User: My target is the bacterial ribonuclease VapC: MTGVPAGLYLADTSAIARVRHEPVRAELTRLGKAGLLATCVVVDLEVLYSARTPAEYARTAALRAAGFVDLPPTPEIARRAREIQAMLARRSQHRAAGCPDILTAAIAEHYGAIVLHYDSDFDHIAAVSGLQTRWVVPRGSIS
My starting nanobody is: DVQLVESGGGLVQPGGSLRLSCAASESLRDLDGMAWYRQGPGEQRELVAVISIEGNTWYADSVKGRFTISRDNAKNMVYLLMSNLRPEDTAVYYCNRFDEEPWGQGTQVTVSS

Predicted structure:
Amino acid sequence: MTGVPAGLYLADTSAIARVRHEPVRAELTRLGKAGLLATCVVVDLEVLYSARTPAEYARTAALRAAGFVDLPPTPEIARRAREIQAMLARRSQHRAAGCPDILTAAIAEHYGAIVLHYDSDFDHIAAVSGLQTRWVVPRGSIS
Amino acid sequence: DVQLVESGGGLVQPGGSLRLSCAASESLRDLDGMAWYRQGPGEQRELVAVISIEGNTWYADSVKGRFTISRDNAKNMVYLLMSNLRPEDTAVYYCNRFDEEPWGQGTQVTVSS
């Protein structure tokens, strides 16, 4: 085992970005209190990109470090990300999931984490991989 | 402006312990979190510990396992319990809302052999 706790949810940017919706906030809070939320460098960079000031950046980074278990990338993960995109290409779907989503998926798959999201790209990735995914709230229940 | 008053610093021998306190002028329940920073002689201020409103914590690698951040919402206080202190922990310690003005005066911690 990788030393990472079992049952982690890697919270994708698509879920984090929708935290203004009460059902999303409730689910993230529930998992966060249980210590089950994870992040990775891809999601960190995407989330922190939205900070408008150095102070907002520092605050968001610090609170994320406190609230999420970090899942580090490895060379094996990088190879797996290429394999995932190639498998999508066999279905003519390699343009349906972008680089961030594929990398996030490869990290989650490697650690046995569930991708918590609101982005149908992860359904495409799961169809060609061992990725476990979960819509943070039912698809279509929020805008 | 949020008024932050740090206290509890002092001179301590290596291996000793201190508890720092931070009194805030605003209710801690209204803040998303608080942090402790430190600044050693000739150094930039560095983040040491974070506590969120939910009680989640983060520590810099240099202090992990030795320092404990906590909060008491009833007393409107944030604490930093420092154990097994080392000379390199010598610094002025500040509490803050994540690198925001104004900073308090801080409290001096000196660890000397």
How does it sit on the target?

Model: It lies against a helix and the following loop. Numbering sequentially along each chain, binder Val50, Asn56 and Trp58 in CDR2 cover target Ala62, Ala65, Ala66 and Gly67. Binder Asp32 in CDR1 forms a salt bridge with target Arg59, while Phe98 in CDR3 rests against target Arg59, Ala62 and Leu63. All structures, gains and losses here are computational estimates, not measurements.

User: Take binder glycine 33 to leucine and asparagine 56 to arginine. Stronger, weaker or unchanged?

Model: Much stronger, by prediction. Gly33 has no lasting contact, whereas Leu33 reaches target Ala66 and Gly67. Arg56 extends beyond the asparagine's reach, hydrogen bonding to the backbone of target Ala66 and Phe68. The pose shifts, and binder Asp99 takes over the salt bridge from Asp32. Either edit could drive the gain. This becomes the parent, the best design so far and the basis for further edits.

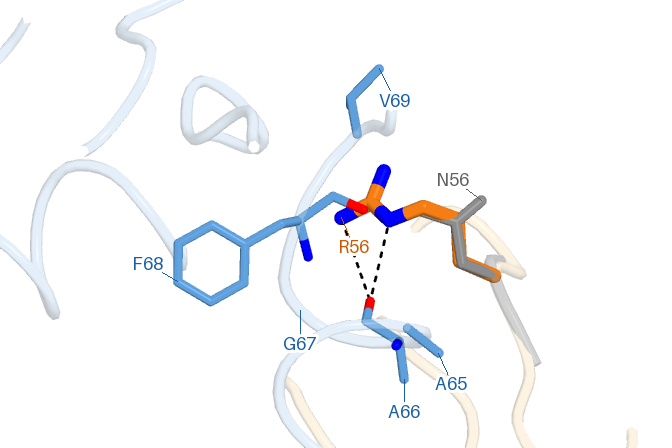
Asparagine 56 to arginine, with the old binder laid onto the new pose, shows the old side chain in gray, the new in orange and target Ala65 through Val69 in blue. Each close-up shows one of several predicted models, with close polar atoms joined by dashes; only those that persist from model to model count as bonds in the text.

User: How does a variant with aspartate 30 to glutamate and arginine 56 to aspartate compare?

Model: It is predicted to bind far more weakly, so the parent stays. No reliable placement emerges. Binder Asp30 only grazes the target, so the likelier cause is Asp56, whose side chain cannot donate arginine's hydrogen bonds.

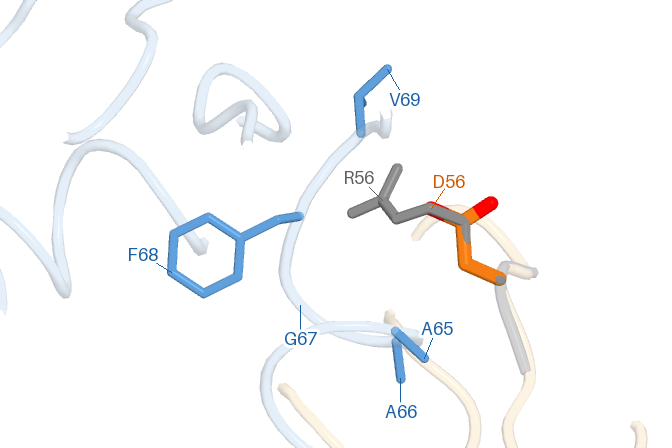
Arginine 56 to aspartate is laid onto the parent's pose beside target Ala66 and Phe68.

User: Would ordering aspartate 32 to tryptophan with isoleucine 53 to leucine give me a better binder?

Model: Yes, a better one is predicted, and both edits carry forward. Where Asp32 skims the surface, Trp32 spreads across target Thr29, Gly32, Lys33, Leu37 and Gly67 and hydrogen bonds to the Gly32 backbone. The glycines probably leave room for its broad ring. Leu53 also meets target Lys33, where isoleucine makes no steady contact.

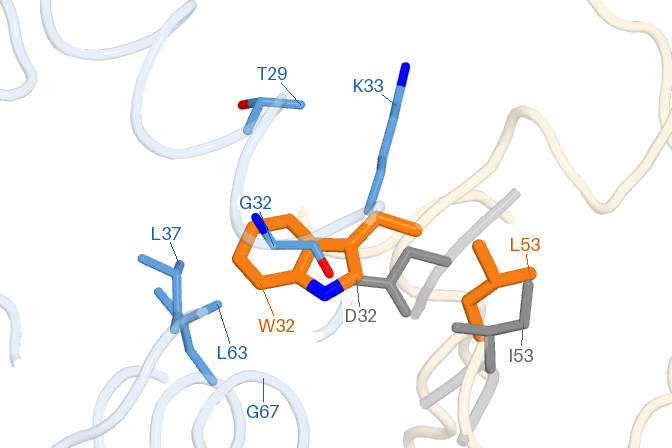
Aspartate 32 to tryptophan and isoleucine 53 to leucine appear with target Gly32, Lys33 and Leu37.

User: Do tryptophan 32 to phenylalanine and leucine 53 to valine undermine the parent?

Model: Yes, predicted binding falls sharply, so neither stays. Phe32 lacks the ring NH that bonds to target Gly32 and misses target Thr29 and Leu37. The shorter Val53 hardly reaches target Lys33.

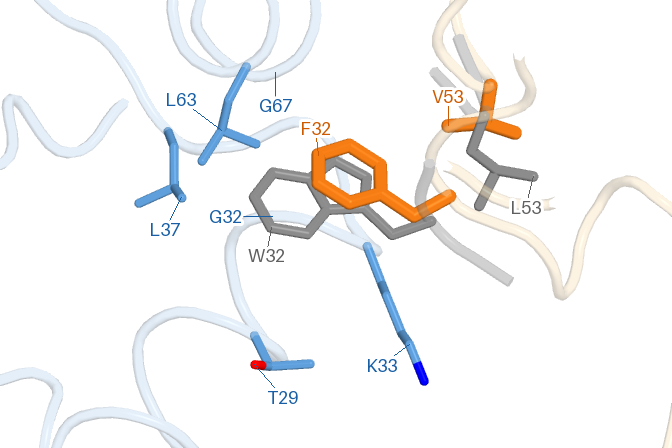
Tryptophan 32 to phenylalanine and leucine 53 to valine appear with target Thr29, Gly32 and Lys33.

User: Sort serine 52 to lysine with leucine 53 to aspartate: stronger, weaker or unchanged?

Model: Much weaker in the prediction, and the parent stands. Its Ser52 bonds to the backbone of target Ala66, and its Leu53 lies against target Lys33. Lysine may be too long and aspartate too polar, but the variant's placement is too uncertain to tell.

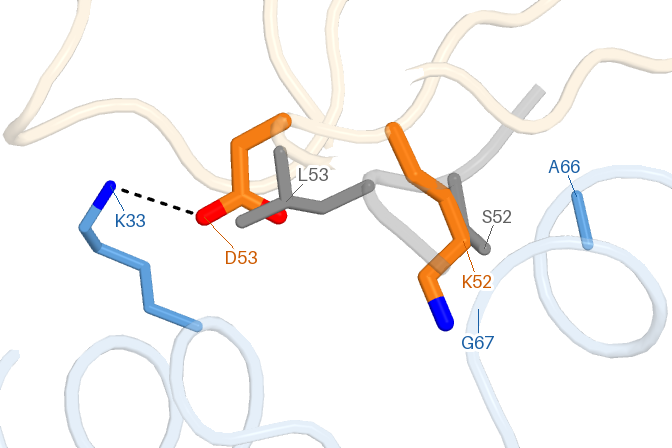
Serine 52 to lysine and leucine 53 to aspartate appear with target Lys33, Ala66 and Gly67.

User: Describe binding after leucine 33 to isoleucine and serine 52 to proline.

Model: It is expected to be far weaker, so both are dropped. Pro52 touches target Ala66 but cannot donate serine's hydrogen bond, and Ile33 meets target Leu63 instead of Ala66. Binder Arg56 and Trp58 also lose packing, suggesting a wider disturbance of CDR2.

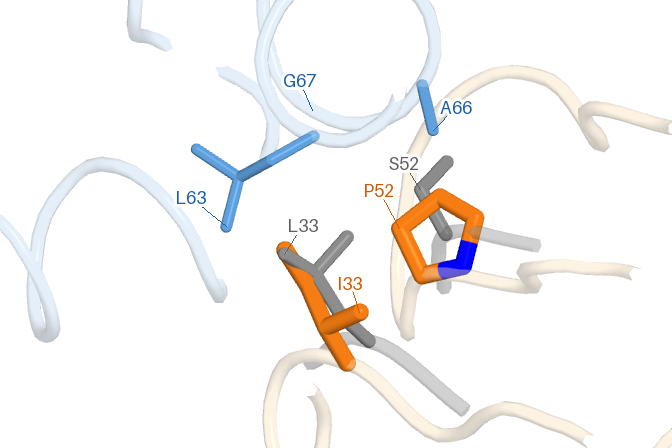
Leucine 33 to isoleucine and serine 52 to proline appear with target Leu63 and Ala66.

User: Would tryptophan 32 to histidine with threonine 57 to glycine be an improvement?

Model: No, it models as a much worse binder and is set aside. His32 keeps the bond to target Gly32 but loses target Thr29, Leu37 and Gly67, so ring size probably matters. Binder Thr57 has little contact to lose, though glycine might loosen the loop.

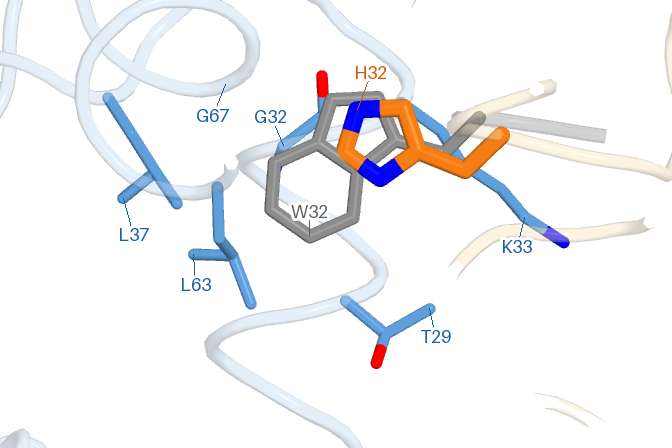
Tryptophan 32 to histidine is shown with target Thr29, Gly32 and Leu37.

User: Do arginine 56 to lysine and phenylalanine 98 to isoleucine undercut what works?

Model: Yes, computed binding weakens, and the parent remains. Lys56 bonds to the target backbone at Ala65 instead of Ala66 and Phe68, suggesting that charge alone cannot replace arginine's forked tip. Ile98 keeps target Leu63 but loses Arg59.

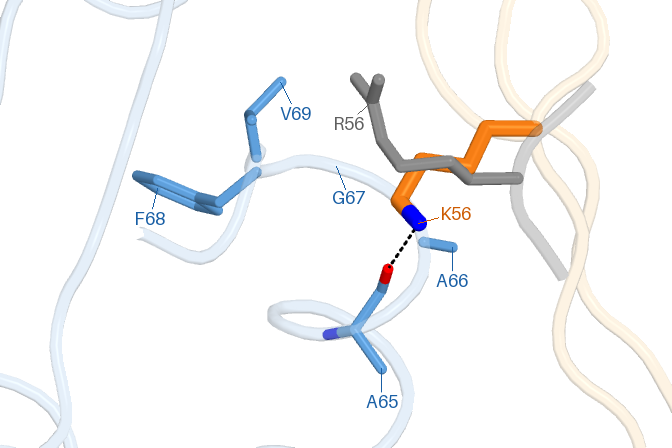
Arginine 56 to lysine is shown with target Ala65, Ala66 and Phe68.

User: Is leucine 31 to phenylalanine with glutamate 54 to glutamine stronger, weaker or unchanged?

Model: Stronger, as modelled, making it the new parent. Gln54 stays against target Gly35, but its hydrogen bond moves from that residue's backbone to that of Lys33, perhaps because an amide can donate as well as accept. Binder Trp32 gains target Leu63. Neither residue at binder position 31 holds a contact, so any contribution there is unexplained.

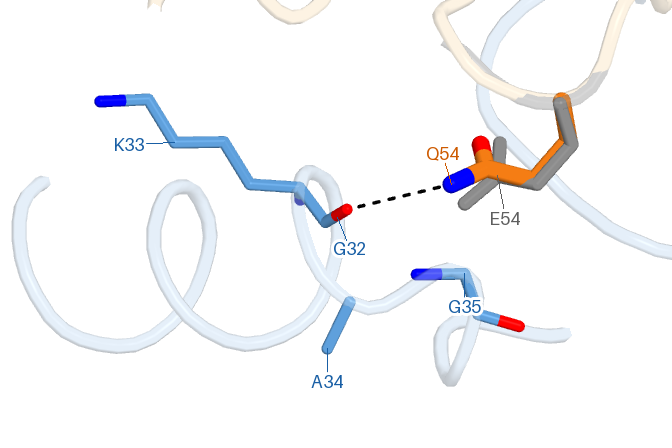
Glutamate 54 to glutamine is shown with target Lys33 and Gly35.

User: How does leucine 33 to glycine with serine 52 to alanine compare?

Model: It is predicted to bind far more weakly and is not kept. Binder Gly33 has no side chain to lay against target Ala66, and Ala52 lacks the hydroxyl that bonds there. Binder Trp32 also loses its hydrogen bond, so these positions may support one another.

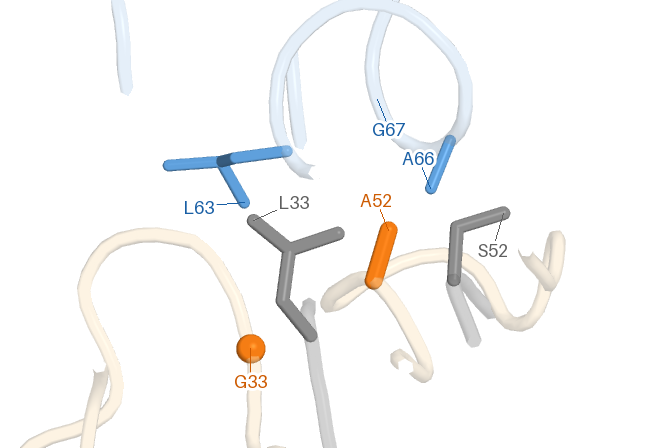
Serine 52 to alanine and leucine 33 to glycine appear with target Ala66 and Gly67.

User: Would tryptophan 32 to tyrosine with phenylalanine 98 to proline give me a better binder?

Model: No, a worse one is expected, so the parent holds. Tyr32 bonds to the backbone of target Gly67 instead of Gly32 and gives up target Thr29, Leu37 and Leu63. Pro98 loses phenylalanine's contact with target Arg59.

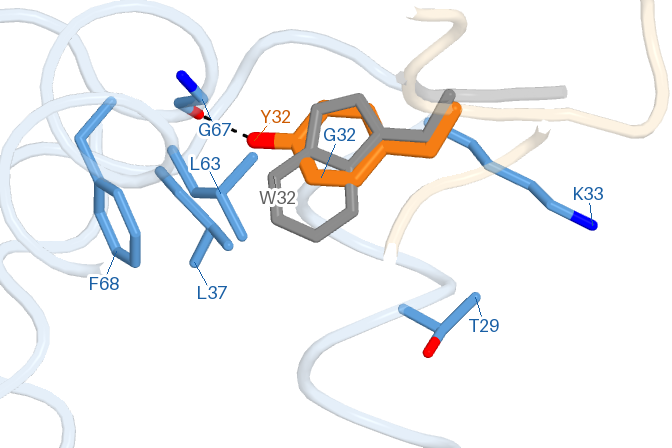
Tryptophan 32 to tyrosine is shown with target Gly32, Lys33 and Gly67.

User: Do threonine 57 to tyrosine and phenylalanine 98 to arginine undermine the parent?

Model: Yes, severely in the prediction, and both are discarded. Arg98 loses the ring's packing against target Arg59 and Leu63 and sits near target Arg25, where like charges probably repel. Tyr57, like threonine, only brushes the target.

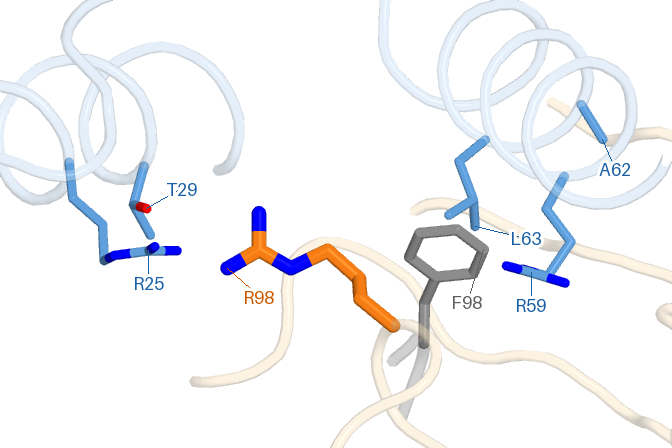
Phenylalanine 98 to arginine is shown with target Arg25, Arg59 and Leu63.

User: Which bin fits aspartate 30 to glutamine with leucine 33 to asparagine?

Model: Much weaker predicted binding, leaving the parent in place. Gln30 preserves the backbone hydrogen bond to target Lys33, which points toward Asn33 as the cause. This polar residue trades target Ala66 for Leu63, while neighbouring binder Trp32 loses part of its packing.

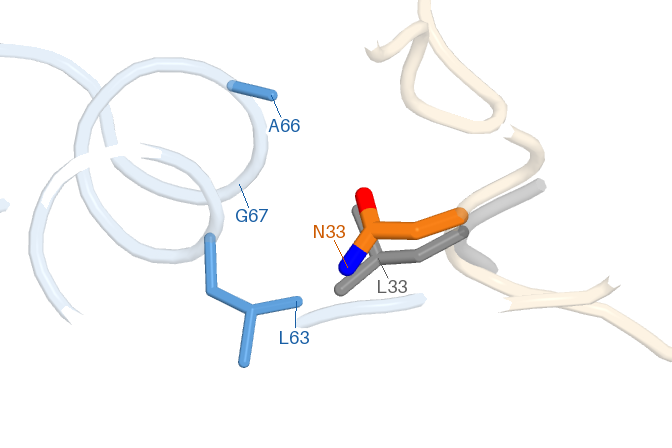
Leucine 33 to asparagine is shown with target Leu63 and Ala66.

User: Describe the trial of leucine 33 to aspartate with arginine 56 to asparagine.

Model: Modelled binding is far weaker, so neither carries forward. Without a dependable structure, the reason is an inference: Asp33 puts charge where leucine covers nonpolar target Ala66, and Asn56 probably falls short of target Phe68.

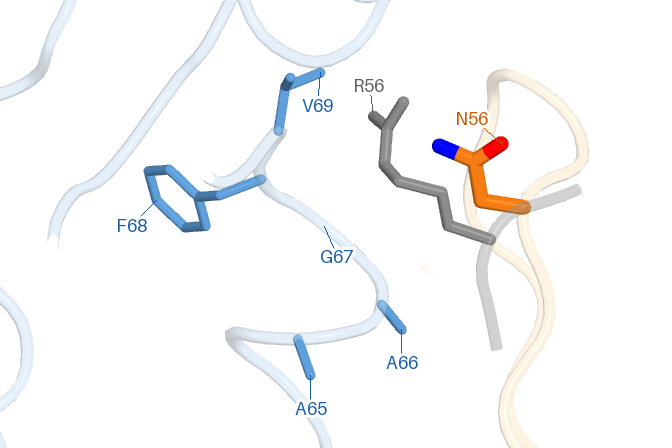
Arginine 56 to asparagine is shown with target Ala66 and Phe68.

User: Would ordering arginine 56 to threonine with tryptophan 58 to phenylalanine improve on the parent?

Model: No, it is computed to bind worse, so the parent stays. Phe58 covers target Ala62 and Ala65 as tryptophan does. Thr56 loses arginine's bonds to the backbone of target Ala66 and Phe68, making it the likelier cause.

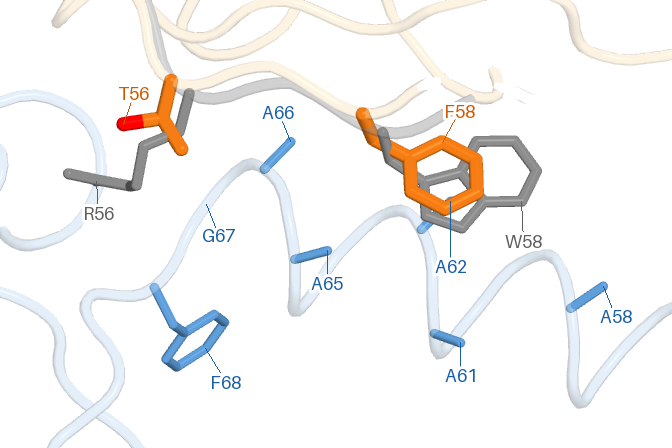
Arginine 56 to threonine and tryptophan 58 to phenylalanine appear with target Ala62, Ala65 and Ala66.

User: Do leucine 33 to valine and aspartate 99 to glutamine undercut the parent?

Model: Yes, predicted binding drops, and neither is retained. The shorter Val33 loses target Ala66 and only skims Leu63. Neutral Gln99 cannot maintain the salt bridge with target Arg59.

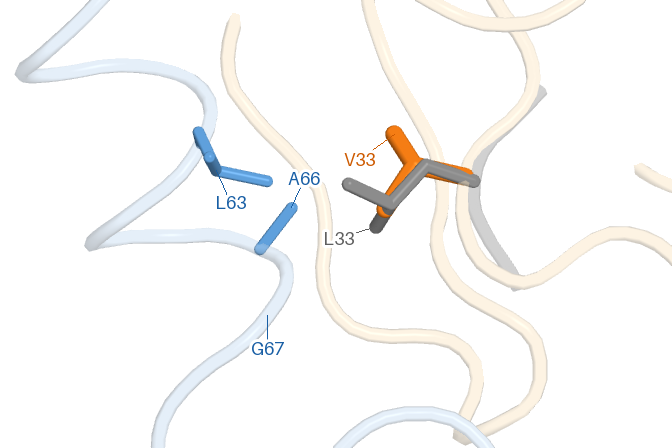
Leucine 33 to valine is shown with target Leu63 and Ala66.

User: Sort valine 50 to phenylalanine with arginine 56 to leucine: stronger, weaker or unchanged?

Model: Much weaker by prediction, so the parent stands. The variant cannot be placed with confidence. Phe50 may crowd the spot where valine meets target Ala66, and Leu56 has no side-chain donors for the target backbone.

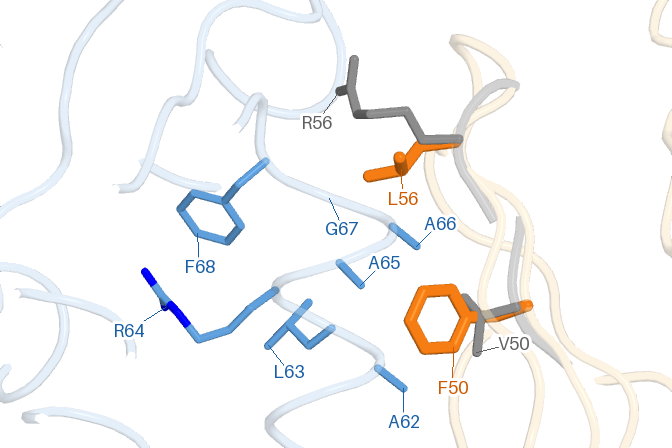
Arginine 56 to leucine and valine 50 to phenylalanine are laid onto the parent's pose beside target Ala62 through Phe68.

User: How does tryptophan 32 to aspartate with phenylalanine 98 to leucine compare?

Model: It is expected to bind far more weakly and is dropped. Of tryptophan's broad footprint, Asp32 retains only target Lys33. Leu98 still touches target Leu63 but loses Arg59.

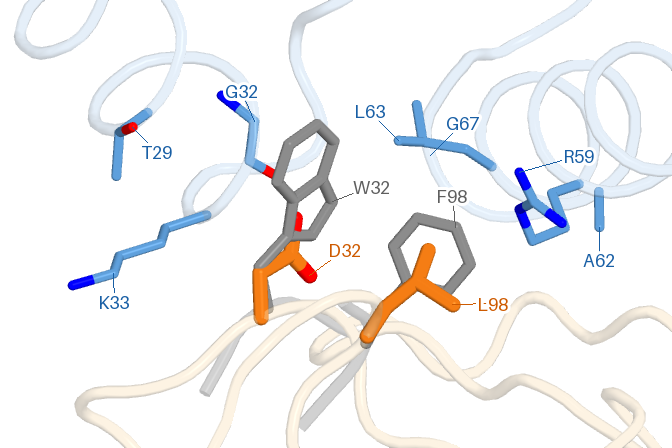
Tryptophan 32 to aspartate and phenylalanine 98 to leucine appear with target Lys33, Arg59 and Leu63.

User: Which design is best overall?

Model: The current parent: DVQLVESGGGLVQPGGSLRLSCAASESLRDFWLMAWYRQGPGEQRELVAVISLQGRTWYADSVKGRFTISRDNAKNMVYLLMSNLRPEDTAVYYCNRFDEEPWGQGTQVTVSS
It carries Phe31, Trp32, Leu33, Leu53, Gln54 and Arg56. Its interface is confidently modelled, and its predicted binding is far better than the starting design's.

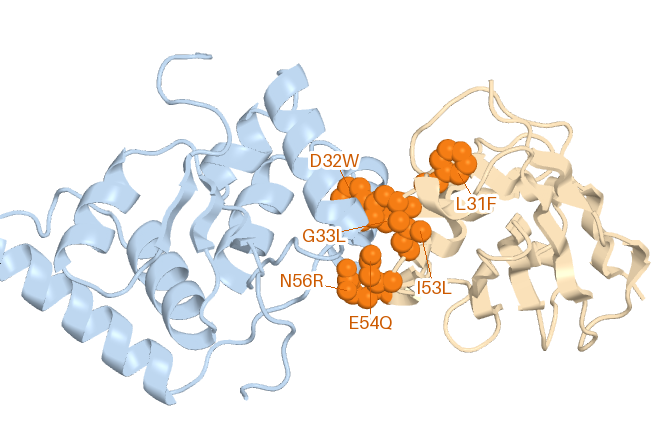
The final complex shows the target in pale blue and the binder in pale orange, with side chains that differ from the start as orange spheres.

User: What does this target want from a binder?

Model: The predictions favor covering its small residues and hydrogen bonding to its exposed backbone. Because the edits come in pairs, each position's role is an inference.

In CDR1, they favor Trp32, with a broad ring and a donor, and nonpolar Leu33 against target Ala66. In CDR2, they favor compact Val50 and hydroxyl-bearing Ser52 at that same alanine, Leu53 and the Gln54 amide at target Lys33, long Arg56 reaching the backbone of target Ala66 and Phe68, and an aromatic at position 58 over target Ala62 and Ala65. In CDR3, aromatic Phe98 and acidic Asp99 engage target Arg59.

On the binder, the predictions argue against smaller side chains at 32, replacing Leu33 or Arg56 even with close relatives, removing the Ser52 hydroxyl, adding bulk at 50, and placing positive charge at 98.